The target is a C-type lysozyme inhibitor domain-containing protein from Cyanophyceae.

Target sequence: MSPLLLVLALMAQASPWWENYDTTESFLCPNRGRVLLERNDSQASLISGGYRSTYFREPSQLPGIRYRNQGRSLILKGDILTLEQLPSRIQCTRTERV

Starting antibody Fv, numbered sequentially along each chain: VH: QVQLQQPGTDLVKPGASVKLSCKASGYTFTNAFLHWVKQRPGQGLEWIGNIFPKYDILNQNEKFKNKATLTVDKSSSTAYMHLSSLTSEDSAVYYCAIKYNRGSYWGQGTTLTVSS VL: DIVMTQSQKFMSTSVGDRVSVTCKASQNINDDLAWYQQKPGQSPKALIYSASNRQSGVPDRFTGSGSGTDFTLTISDVQSEDLTEYFCEQYFNNLNTFGGGTKLEIK

Predicted structure:
């Protein structure tokens, strides 16, 4: 293995997992401003406050596309993204552009 | 793996301008917010702003609106902060940082000294 | 702007003690709060995210608690290397703010 090929292989393995997301959406949240949601069928990242947080798709009988990490949930239904950590619920509205 | 490389020191005269750099590696540079933070000697941390290069999103502390200009060079994975009209109040350590749920990564900081 | 207040600038403690550093937000920030440790001449080191989640490699004697407006970093069994400065930071909105810092000193 040449040094160049090894460097390229190591750089590829260093890429963050969120680079496999296929959907990017933008929402406006009361008192928080703009947040970004990047997602696929397995995972999502919420990008808010300059911080990226990971959530995992949750199978559910309840309506909407749901992702969860510990006590926090992202619930996407129509044009509304709900950020839920009970008793707190923040409803964010989809914006036209990312 | 994630690294943010900053020059260690810079010495400039009052009234001049300076462009501080932060070279990123170990992640896709355009897919994360990069933050800038000021710390005067013996004082606390002061958030200046951030930039998300993929979407050209810029957020900035109003206090620094006329002092700091944040830019990026995507081809070199390098973030820049231009500080203008330097005074002794600008003498500080300036950090760059990025944040993930598995950690925050900080540069070593650039110590800027503004001295006559 | 969301103002983050650390009311104690200095706190005295002894090795082996339990000490609590407090941080108050001017409005509800849910749990979007991080704690940092900074030793002299070094970059800040992240200790806690989401108010209570310890970063990898941070000793379990560091615990974060609180939500809403009142937050606490508790250090149990204080070690000599813990006698340094601590900052809170909110990231609830897109205009981050730090608390003023709390320096832990030997009693």
């Amino acid at each position: 293995m040449s040094p160049l090929l090894l460097v390229l292989a190591l750089m590829a393995q260093a890429s963050p997992w969120w680079e496999n997301y296929d959907t990017t959406e933008s929402f406006l949240c009361p008192n928080r401003g703009r947040v970004l949601l990047e997602r696929n069928d397995s995972q999502a990242s919420l990008i808010s406050g300059g911080y990226r947080s990971t959530y995992f798709r949750e199978p559910s009988q309840l309506p909407g596309i749901r992702y969860r990490n510990q006590g926090r949930s992202l619930i996407l239904k129509g044009d509304i993204l709900t950020l839920e950590q009970l008793p707190s619920r923040i409803q964010c509205t989809r914006t036209e552009r990312v | 793996q994630v690294q943010l490389q900053q020059p260690g020191t810079d010495l400039v005269k009052p009234g001049a301008s300076v462009k501080l750099s932060c070279k990123a590696s170990g992640y896709t540079f355009t897919n994360a917010f990069l933050h800038w933070v000021k710390q005067r000697p013996g004082q606390g941390l002061e958030w200046i702003g951030n930039i998300f290069p993929k979407y050209d999103i810029l957020n900035q502390n109003e206090k620094f609106k006329n002092k700091a200009t944040l830019t990026v060079d995507k081809s070199s994975s390098t973030a820049y902060m231009h500080l203008s009209s330097l005074t002794s109040e600008d003498s500080a350590v300036y950090y760059c940082a990025i944040k993930y749920n598995r950690g925050s990564y900080w540069g070593q900081g650039t110590t800027l000294t503004v001295s006559s | 702007d969301i103002v983050m207040t650390q009311s104690q600038k200095f706190m005295s403690t002894s090795v082996g003690d339990r000490v609590s550093v407090t941080c108050k937000a001017s409005q509800n920030i849910n749990d979007d709060l991080a704690w940092y440790q900074q030793k002299p001449g070094q970059s800040p080191k992240a200790l806690i995210y989401s108010a209570s989640n310890r970063q990898s490699g941070v000793p379990d004697r560091f615990t974060g608690s609180g939500s809403g407006t009142d937050f606490t970093l508790t250090i149990s069994d204080v070690q000599s290397e813990d006698l340094t400065e601590y900052f809170c930071e909110q990231y609830f909105n897109n205009l981050n703010t730090f608390g003023g810092g709390t320096k832990l000193e030997i009693k």

Every structure and outcome here is computed, and none rests on a measured affinity.

## Mutant 1: CDR-H1 and CDR-L1

Swapping heavy-chain asparagine 31 to valine and light-chain aspartate 31 to histidine leaves computed binding about level. Val31 keeps the backbone hydrogen bond to target Arg52 and adds contact with target Trp18. His31 rests against target Gln85, giving up the hydrogen bond to it and the salt bridge to target Arg72. Gain and loss may cancel. The starting design remains the parent sequence.

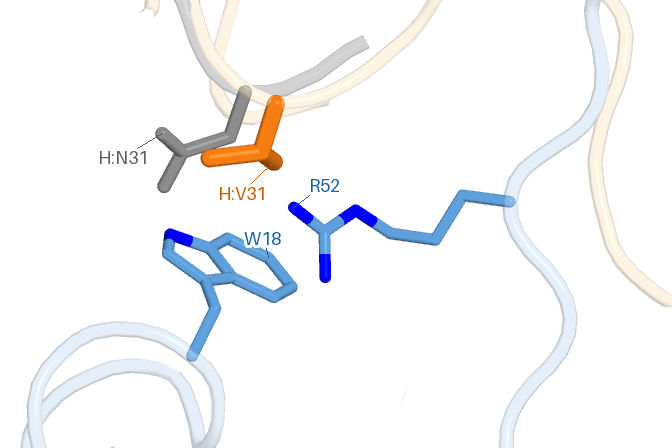
Heavy-chain asparagine 31 to valine near target Trp18 and Arg52, old binder overlaid on the new pose, with the old side chain gray, the new orange and the target blue. Each close-up shows one of several predicted models, with close polar atoms joined by dashes; only those that persist from model to model count as bonds in the text.

## Mutant 2: CDR-H2 and CDR-H3

With heavy-chain tyrosine 55 to alanine and lysine 99 to tyrosine, predicted affinity falls. Alanine still reaches target Val98 but loses the ring's contact with target Leu36 and hydrogen bond to target Thr24. Tyr99 lies against target Gly50 and Tyr51, apparently without compensating.

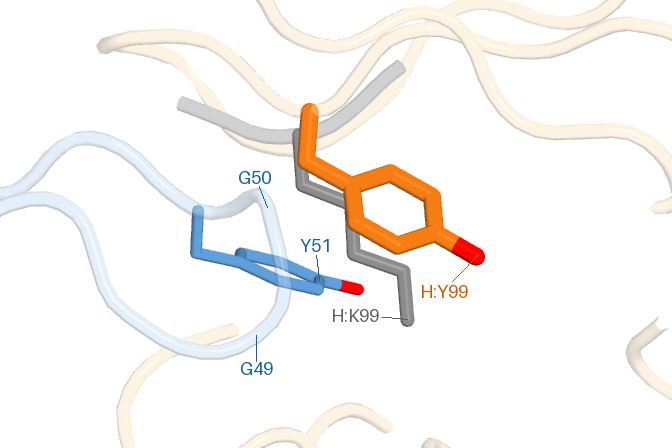
Heavy-chain lysine 99 to tyrosine, with target Gly49, Gly50 and Tyr51.

## Mutant 3: CDR-H2 and CDR-L3

Heavy-chain tyrosine 55 to isoleucine, with light-chain asparagine 94 to phenylalanine, comes out behind in the prediction. Ile55 retains only nonpolar contact with target Thr24. Phe94 spreads over target Arg34 and Ser48 to Gly50, but cannot replace the amide's hydrogen bonds to the backbone of target Arg34 and Gly49. Either loss could be responsible.

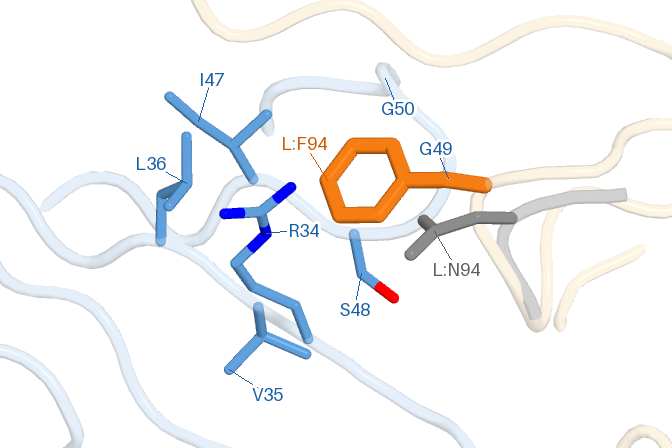
Light-chain asparagine 94 to phenylalanine, with target Arg34 to Leu36 and Ile47 to Gly50.

## Mutant 4: CDR-L1 and CDR-L3

The swaps are light-chain aspartate 31 to glutamine and asparagine 96 to tyrosine, and computed binding goes down sharply. The antibody cannot be placed reliably, so the new contacts are unknown. Since mutant 1 tolerates losing Asp31, suspicion falls on position 96, where a bulky ring replaces an amide bonded to the backbone of target Gly49.

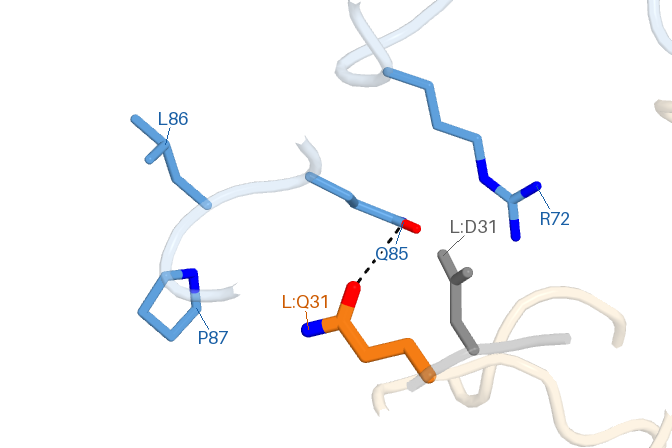
Light-chain aspartate 31 to glutamine, with target Arg72, Gln85, Leu86 and Pro87.

## Mutant 5: CDR-H3 and CDR-L3

Heavy-chain asparagine 101 to aspartate and light-chain asparagine 93 to threonine together make predicted affinity rise. Asp101 preserves the backbone pairing with target Arg52 and contact with target Ser53, and adds hydrogen bonds to the side chain and backbone of target Thr54. Thr93 sits against target Arg32, as asparagine did. The carboxylate, a strong acceptor, is the likelier contributor, though neither swap is tested alone. This becomes the parent sequence.

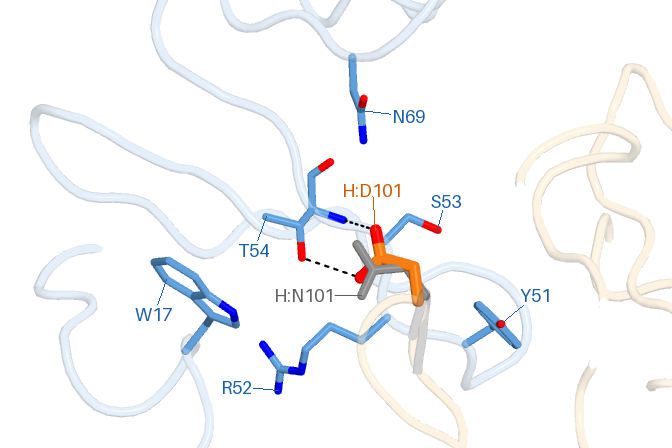
Heavy-chain asparagine 101 to aspartate, with target Trp17, Tyr51 to Thr54 and Asn69.

## Mutant 6: CDR-L2 and CDR-L3

After light-chain serine 50 to glycine and phenylalanine 92 to methionine, the modelled interface is about as good as before. Position 50 only grazes target Arg72 either way. Met92 loses the ring's firm contact with target Arg32 and Ile90, and the contacts do not explain why that costs so little. Neither swap is kept.

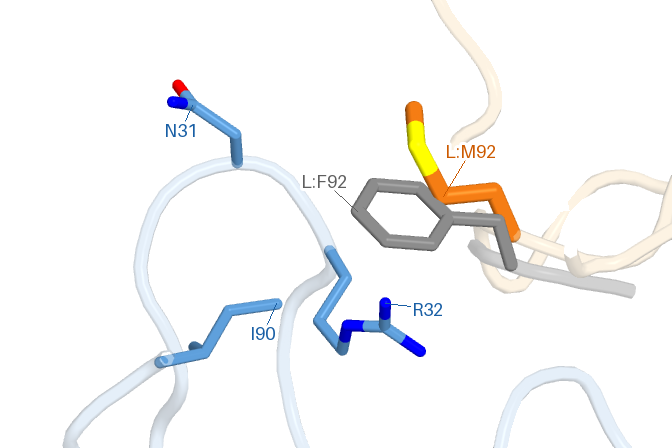
Light-chain phenylalanine 92 to methionine, with target Asn31, Arg32 and Ile90.

## Mutant 7: CDR-H2 and CDR-L1

Pairing heavy-chain tyrosine 55 to aspartate with light-chain asparagine 30 to valine comes out ahead in the prediction. Asp55 abandons the tyrosine's contacts for a salt bridge with target Arg97, a replacement that alanine and isoleucine could not offer. Val30 trades a hydrogen bond to target Ser88 for simple packing. Elsewhere, heavy-chain Tyr105 meets target Trp17, while heavy-chain Asp101 lets go of the target Thr54 side chain. The salt bridge plausibly helps, but credit belongs to the pair, and both join the parent sequence.

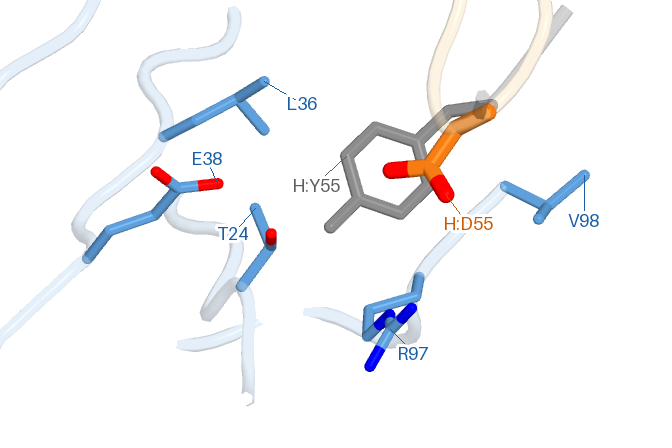
Heavy-chain tyrosine 55 to aspartate, with target Thr24, Leu36, Glu38, Arg97 and Val98.

## Mutant 8: CDR-H1 and CDR-L1

Computed binding holds steady with heavy-chain asparagine 31 to serine and light-chain valine 30 to isoleucine. Ser31 drops a hydrogen bond to target Asn20 but keeps the backbone bond to target Arg52, which needs no particular side chain. Ile30 meets target Ser88 much as valine does. The parent sequence stands.

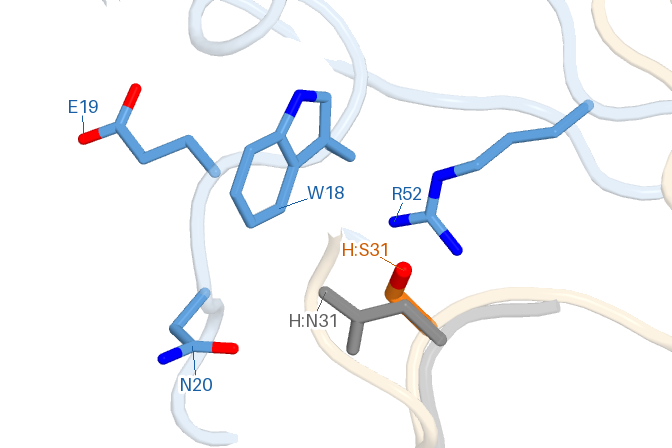
Heavy-chain asparagine 31 to serine, with target Trp18, Glu19, Asn20 and Arg52.

## Mutant 9: CDR-H2

The modelled interface deteriorates with heavy-chain lysine 54 to tyrosine and aspartate 55 to serine. The salt bridges from Lys54 to target Glu38 and from Asp55 to target Arg97 both disappear. Tyr54 only brushes target Thr24, and Ser55 finds no lasting partner. Complementary charge seems to matter here, even though Lys54 also lies near the like-charged target Arg52.

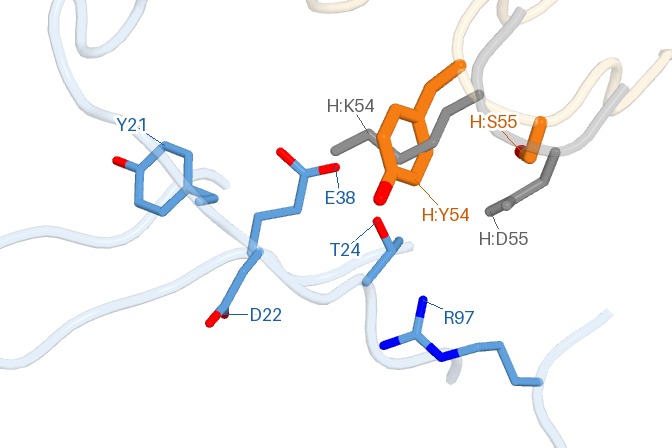
Heavy-chain lysine 54 to tyrosine and aspartate 55 to serine, with target Tyr21, Asp22, Thr24, Glu38 and Arg97.

## Mutant 10: CDR-H2 and CDR-L3

For heavy-chain asparagine 50 to tyrosine with light-chain asparagine 94 to serine, predicted affinity falls steeply. Ser94, perhaps too short, loses the bonds to the backbone of target Arg34 and Gly49. Tyr50 presses against target Gly49 and Gly50, which asparagine hardly reached. Heavy-chain Phe52 and Ile57 lose their hold on target Ile47 and Arg34, suggesting that the added bulk displaces its neighbours.

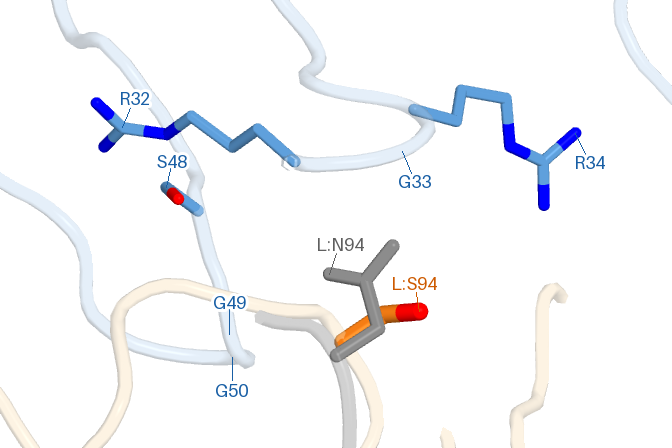
Light-chain asparagine 94 to serine, with target Arg32 to Arg34 and Ser48 to Gly50.

## Mutant 11: CDR-H3 and CDR-L3

Reverting heavy-chain aspartate 101 to asparagine while swapping light-chain asparagine 96 to histidine puts the mutant far behind in the prediction. No dependable binding mode emerges. The starting design docked with Asn101, so His96 is the stronger suspect. As in mutant 4, a ring may not fit where the amide bonds to target Gly49.

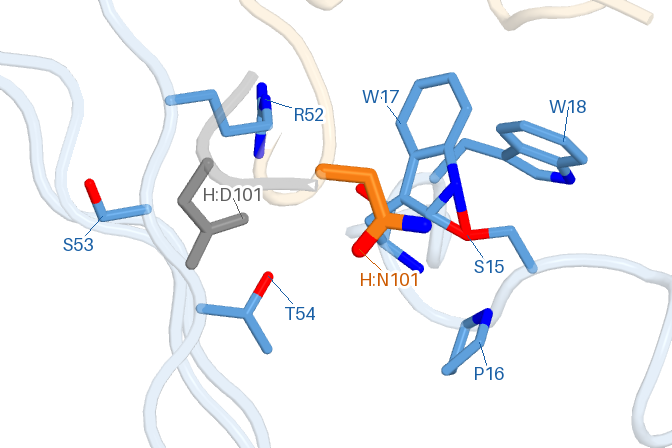
Heavy-chain aspartate 101 to asparagine, overlaid on the earlier pose, with target Ser15 to Trp18 and Arg52 to Thr54.

## Mutant 12: CDR-H1 and CDR-H3

Heavy-chain threonine 28 to asparagine and aspartate 101 to glycine send computed binding far down. Position 28 loses only a faint touch on target Asn20. Gly101 makes backbone bonds to target Tyr51 and Arg52 but leaves target Ser53 and Thr54, and heavy-chain Tyr105 parts from target Trp17. Glycine's flexibility may also loosen the loop.

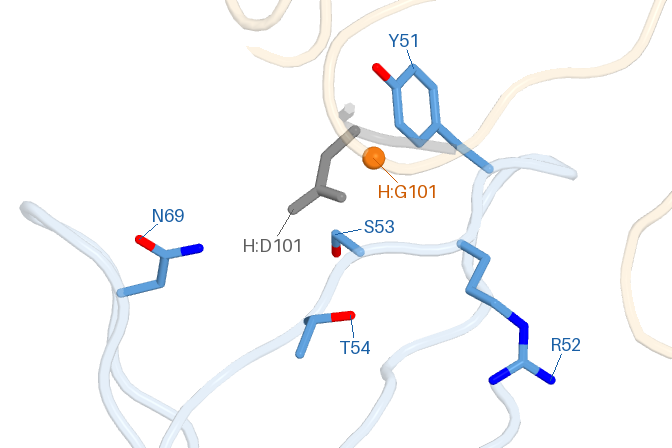
Heavy-chain aspartate 101 to glycine, with target Tyr51 to Thr54 and Asn69.

## Mutant 13: CDR-H3 and CDR-L3

Combining heavy-chain lysine 99 to glutamate with light-chain asparagine 94 to glycine makes the modelled interface deteriorate badly. The placement is too uncertain to read contacts from. One swap reverses the charge lying against target Tyr51, and the other removes the amide bonded to target Arg34 and Gly49. Their effects cannot be separated.

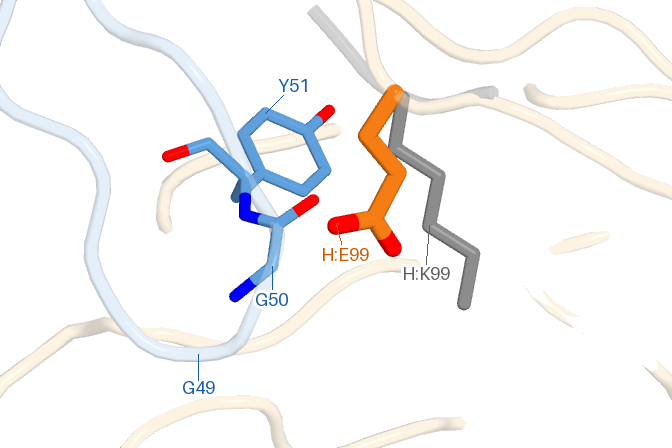
Heavy-chain lysine 99 to glutamate, overlaid on the earlier pose, with target Gly49, Gly50 and Tyr51.

## Mutant 14: CDR-H3 and CDR-L3

With heavy-chain aspartate 101 to leucine and light-chain tyrosine 91 to asparagine, predicted affinity falls a long way. Leu101 keeps target Arg52 and Ser53, but its hydrocarbon side chain cannot bond to target Thr54. Asn91 still contacts target Gly49 and Tyr51, presumably less fully than a ring. The heavy chain also loses contact with target Trp17 and Arg34.

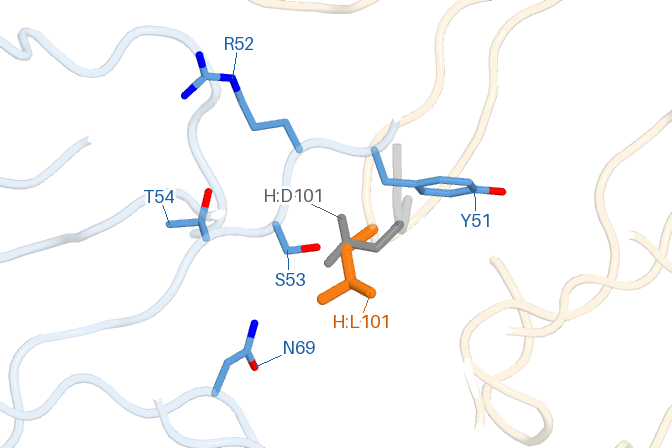
Heavy-chain aspartate 101 to leucine, with target Tyr51 to Thr54 and Asn69.

## Mutant 15: CDR-L1 and CDR-L3

Light-chain valine 30 to proline and tyrosine 91 to phenylalanine come out roughly even in the prediction. Pro30 still meets target Ser88, and Phe91 still covers target Gly49 and Tyr51, so the tyrosine's hydroxyl looks dispensable. The parent sequence is unchanged.

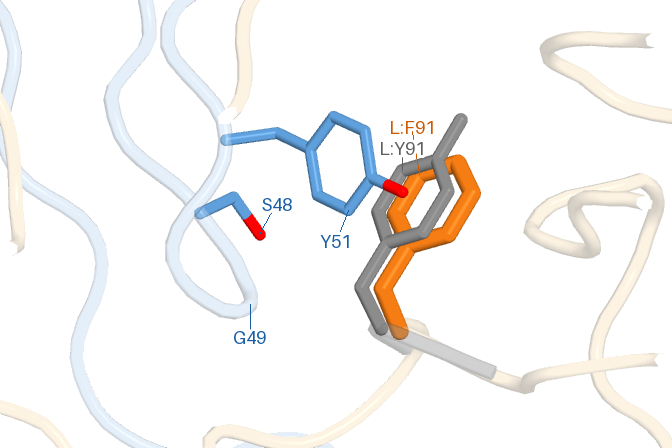
Light-chain tyrosine 91 to phenylalanine, with target Ser48, Gly49 and Tyr51.

## Mutant 16: CDR-H2 and CDR-L3

When heavy-chain asparagine 50 to tyrosine accompanies light-chain phenylalanine 92 to leucine, computed binding goes down heavily. The model settles on no trustworthy arrangement. Tyr50 recurs from mutant 10, again suggesting crowding at target Gly49 and Gly50, though removing the ring beside target Arg32 and Ile90 may contribute.

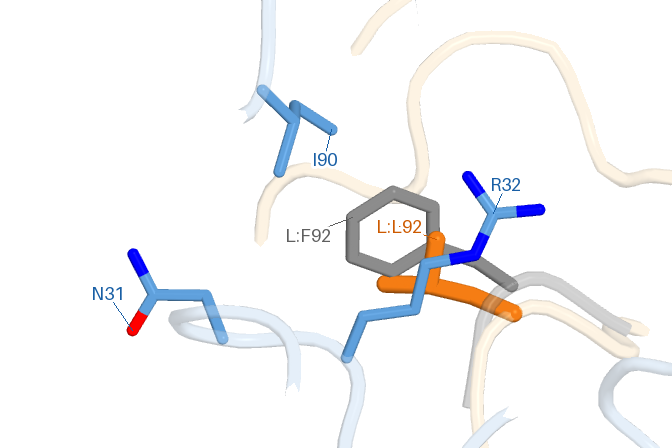
Light-chain phenylalanine 92 to leucine, with target Asn31, Arg32 and Ile90.

## Mutant 17: CDR-H3 and CDR-L3

Heavy-chain tyrosine 100 to isoleucine, with light-chain phenylalanine 92 to threonine, lands far behind in the prediction. Ile100 loses target Trp17 and the backbone bond to target Tyr51, and scarcely reaches target Arg52. Thr92 leaves target Ile90 and only skims target Arg32. Flat rings suit arginine and tryptophan neighbours, and since mutant 6 tolerates methionine at 92, Tyr100 may be the greater loss.

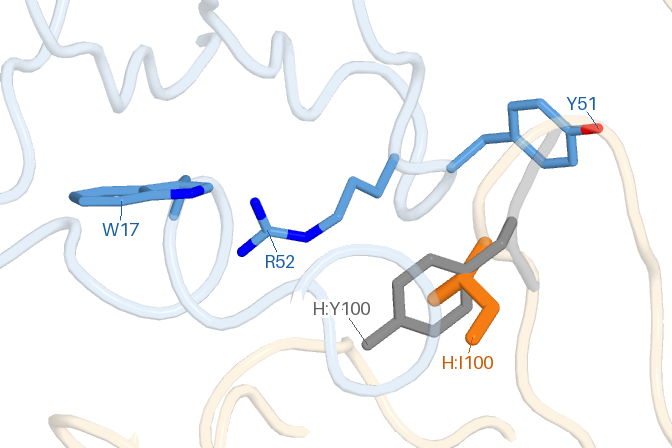
Heavy-chain tyrosine 100 to isoleucine, with target Trp17, Tyr51 and Arg52.

## What the predictions favor

The best design is mutant 7, far ahead of the start in predicted affinity and confidently placed. It carries heavy-chain Asp55 and Asp101 with light-chain Val30 and Thr93.

Final sequence: VH: QVQLQQPGTDLVKPGASVKLSCKASGYTFTNAFLHWVKQRPGQGLEWIGNIFPKDDILNQNEKFKNKATLTVDKSSSTAYMHLSSLTSEDSAVYYCAIKYDRGSYWGQGTTLTVSS VL: DIVMTQSQKFMSTSVGDRVSVTCKASQNIVDDLAWYQQKPGQSPKALIYSASNRQSGVPDRFTGSGSGTDFTLTISDVQSEDLTEYFCEQYFTNLNTFGGGTKLEIK

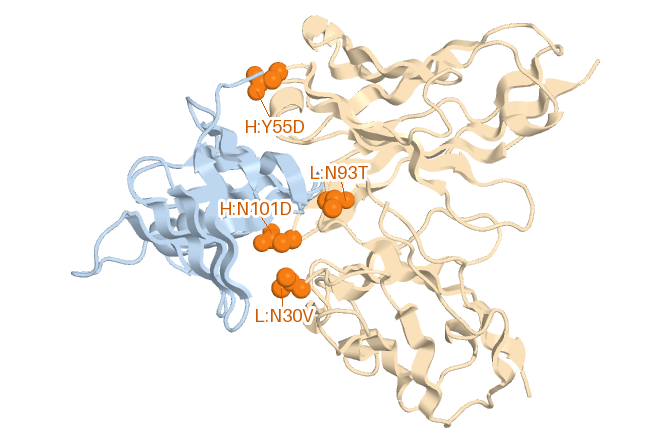
The final complex, with the target pale blue, the antibody pale orange and side chains that differ from the start as orange spheres.

All swaps come in pairs, so preferences at single positions are inferences. The interface centres on target Gly49 to Thr54. The predictions favor compact amides at light-chain 94 and 96 for its exposed backbone, and an aromatic ring at light-chain 91. In the heavy chain they favor Lys99 and Tyr100 alongside target Tyr51 and Arg52, with Asp101 reaching target Thr54.

Around this centre, the best model matches charges: heavy-chain Lys54 and Asp55 face target Glu38 and Arg97, and light-chain Asp31 and Asp32 face target Arg72 and Arg32, although the Asp31 bridge appears expendable. Heavy-chain Phe33, Phe52 and Ile57, never varied, cover the greasy patch at target Leu36 and Ile47. Heavy-chain 31 and light-chain 30 accept several side chains, while light-chain 92 tolerates phenylalanine or methionine.

The things to avoid are rings at heavy-chain 50 or light-chain 96, replacing light-chain Asn94, stripping both charges from heavy-chain 54 and 55, and glycine or leucine at heavy-chain 101.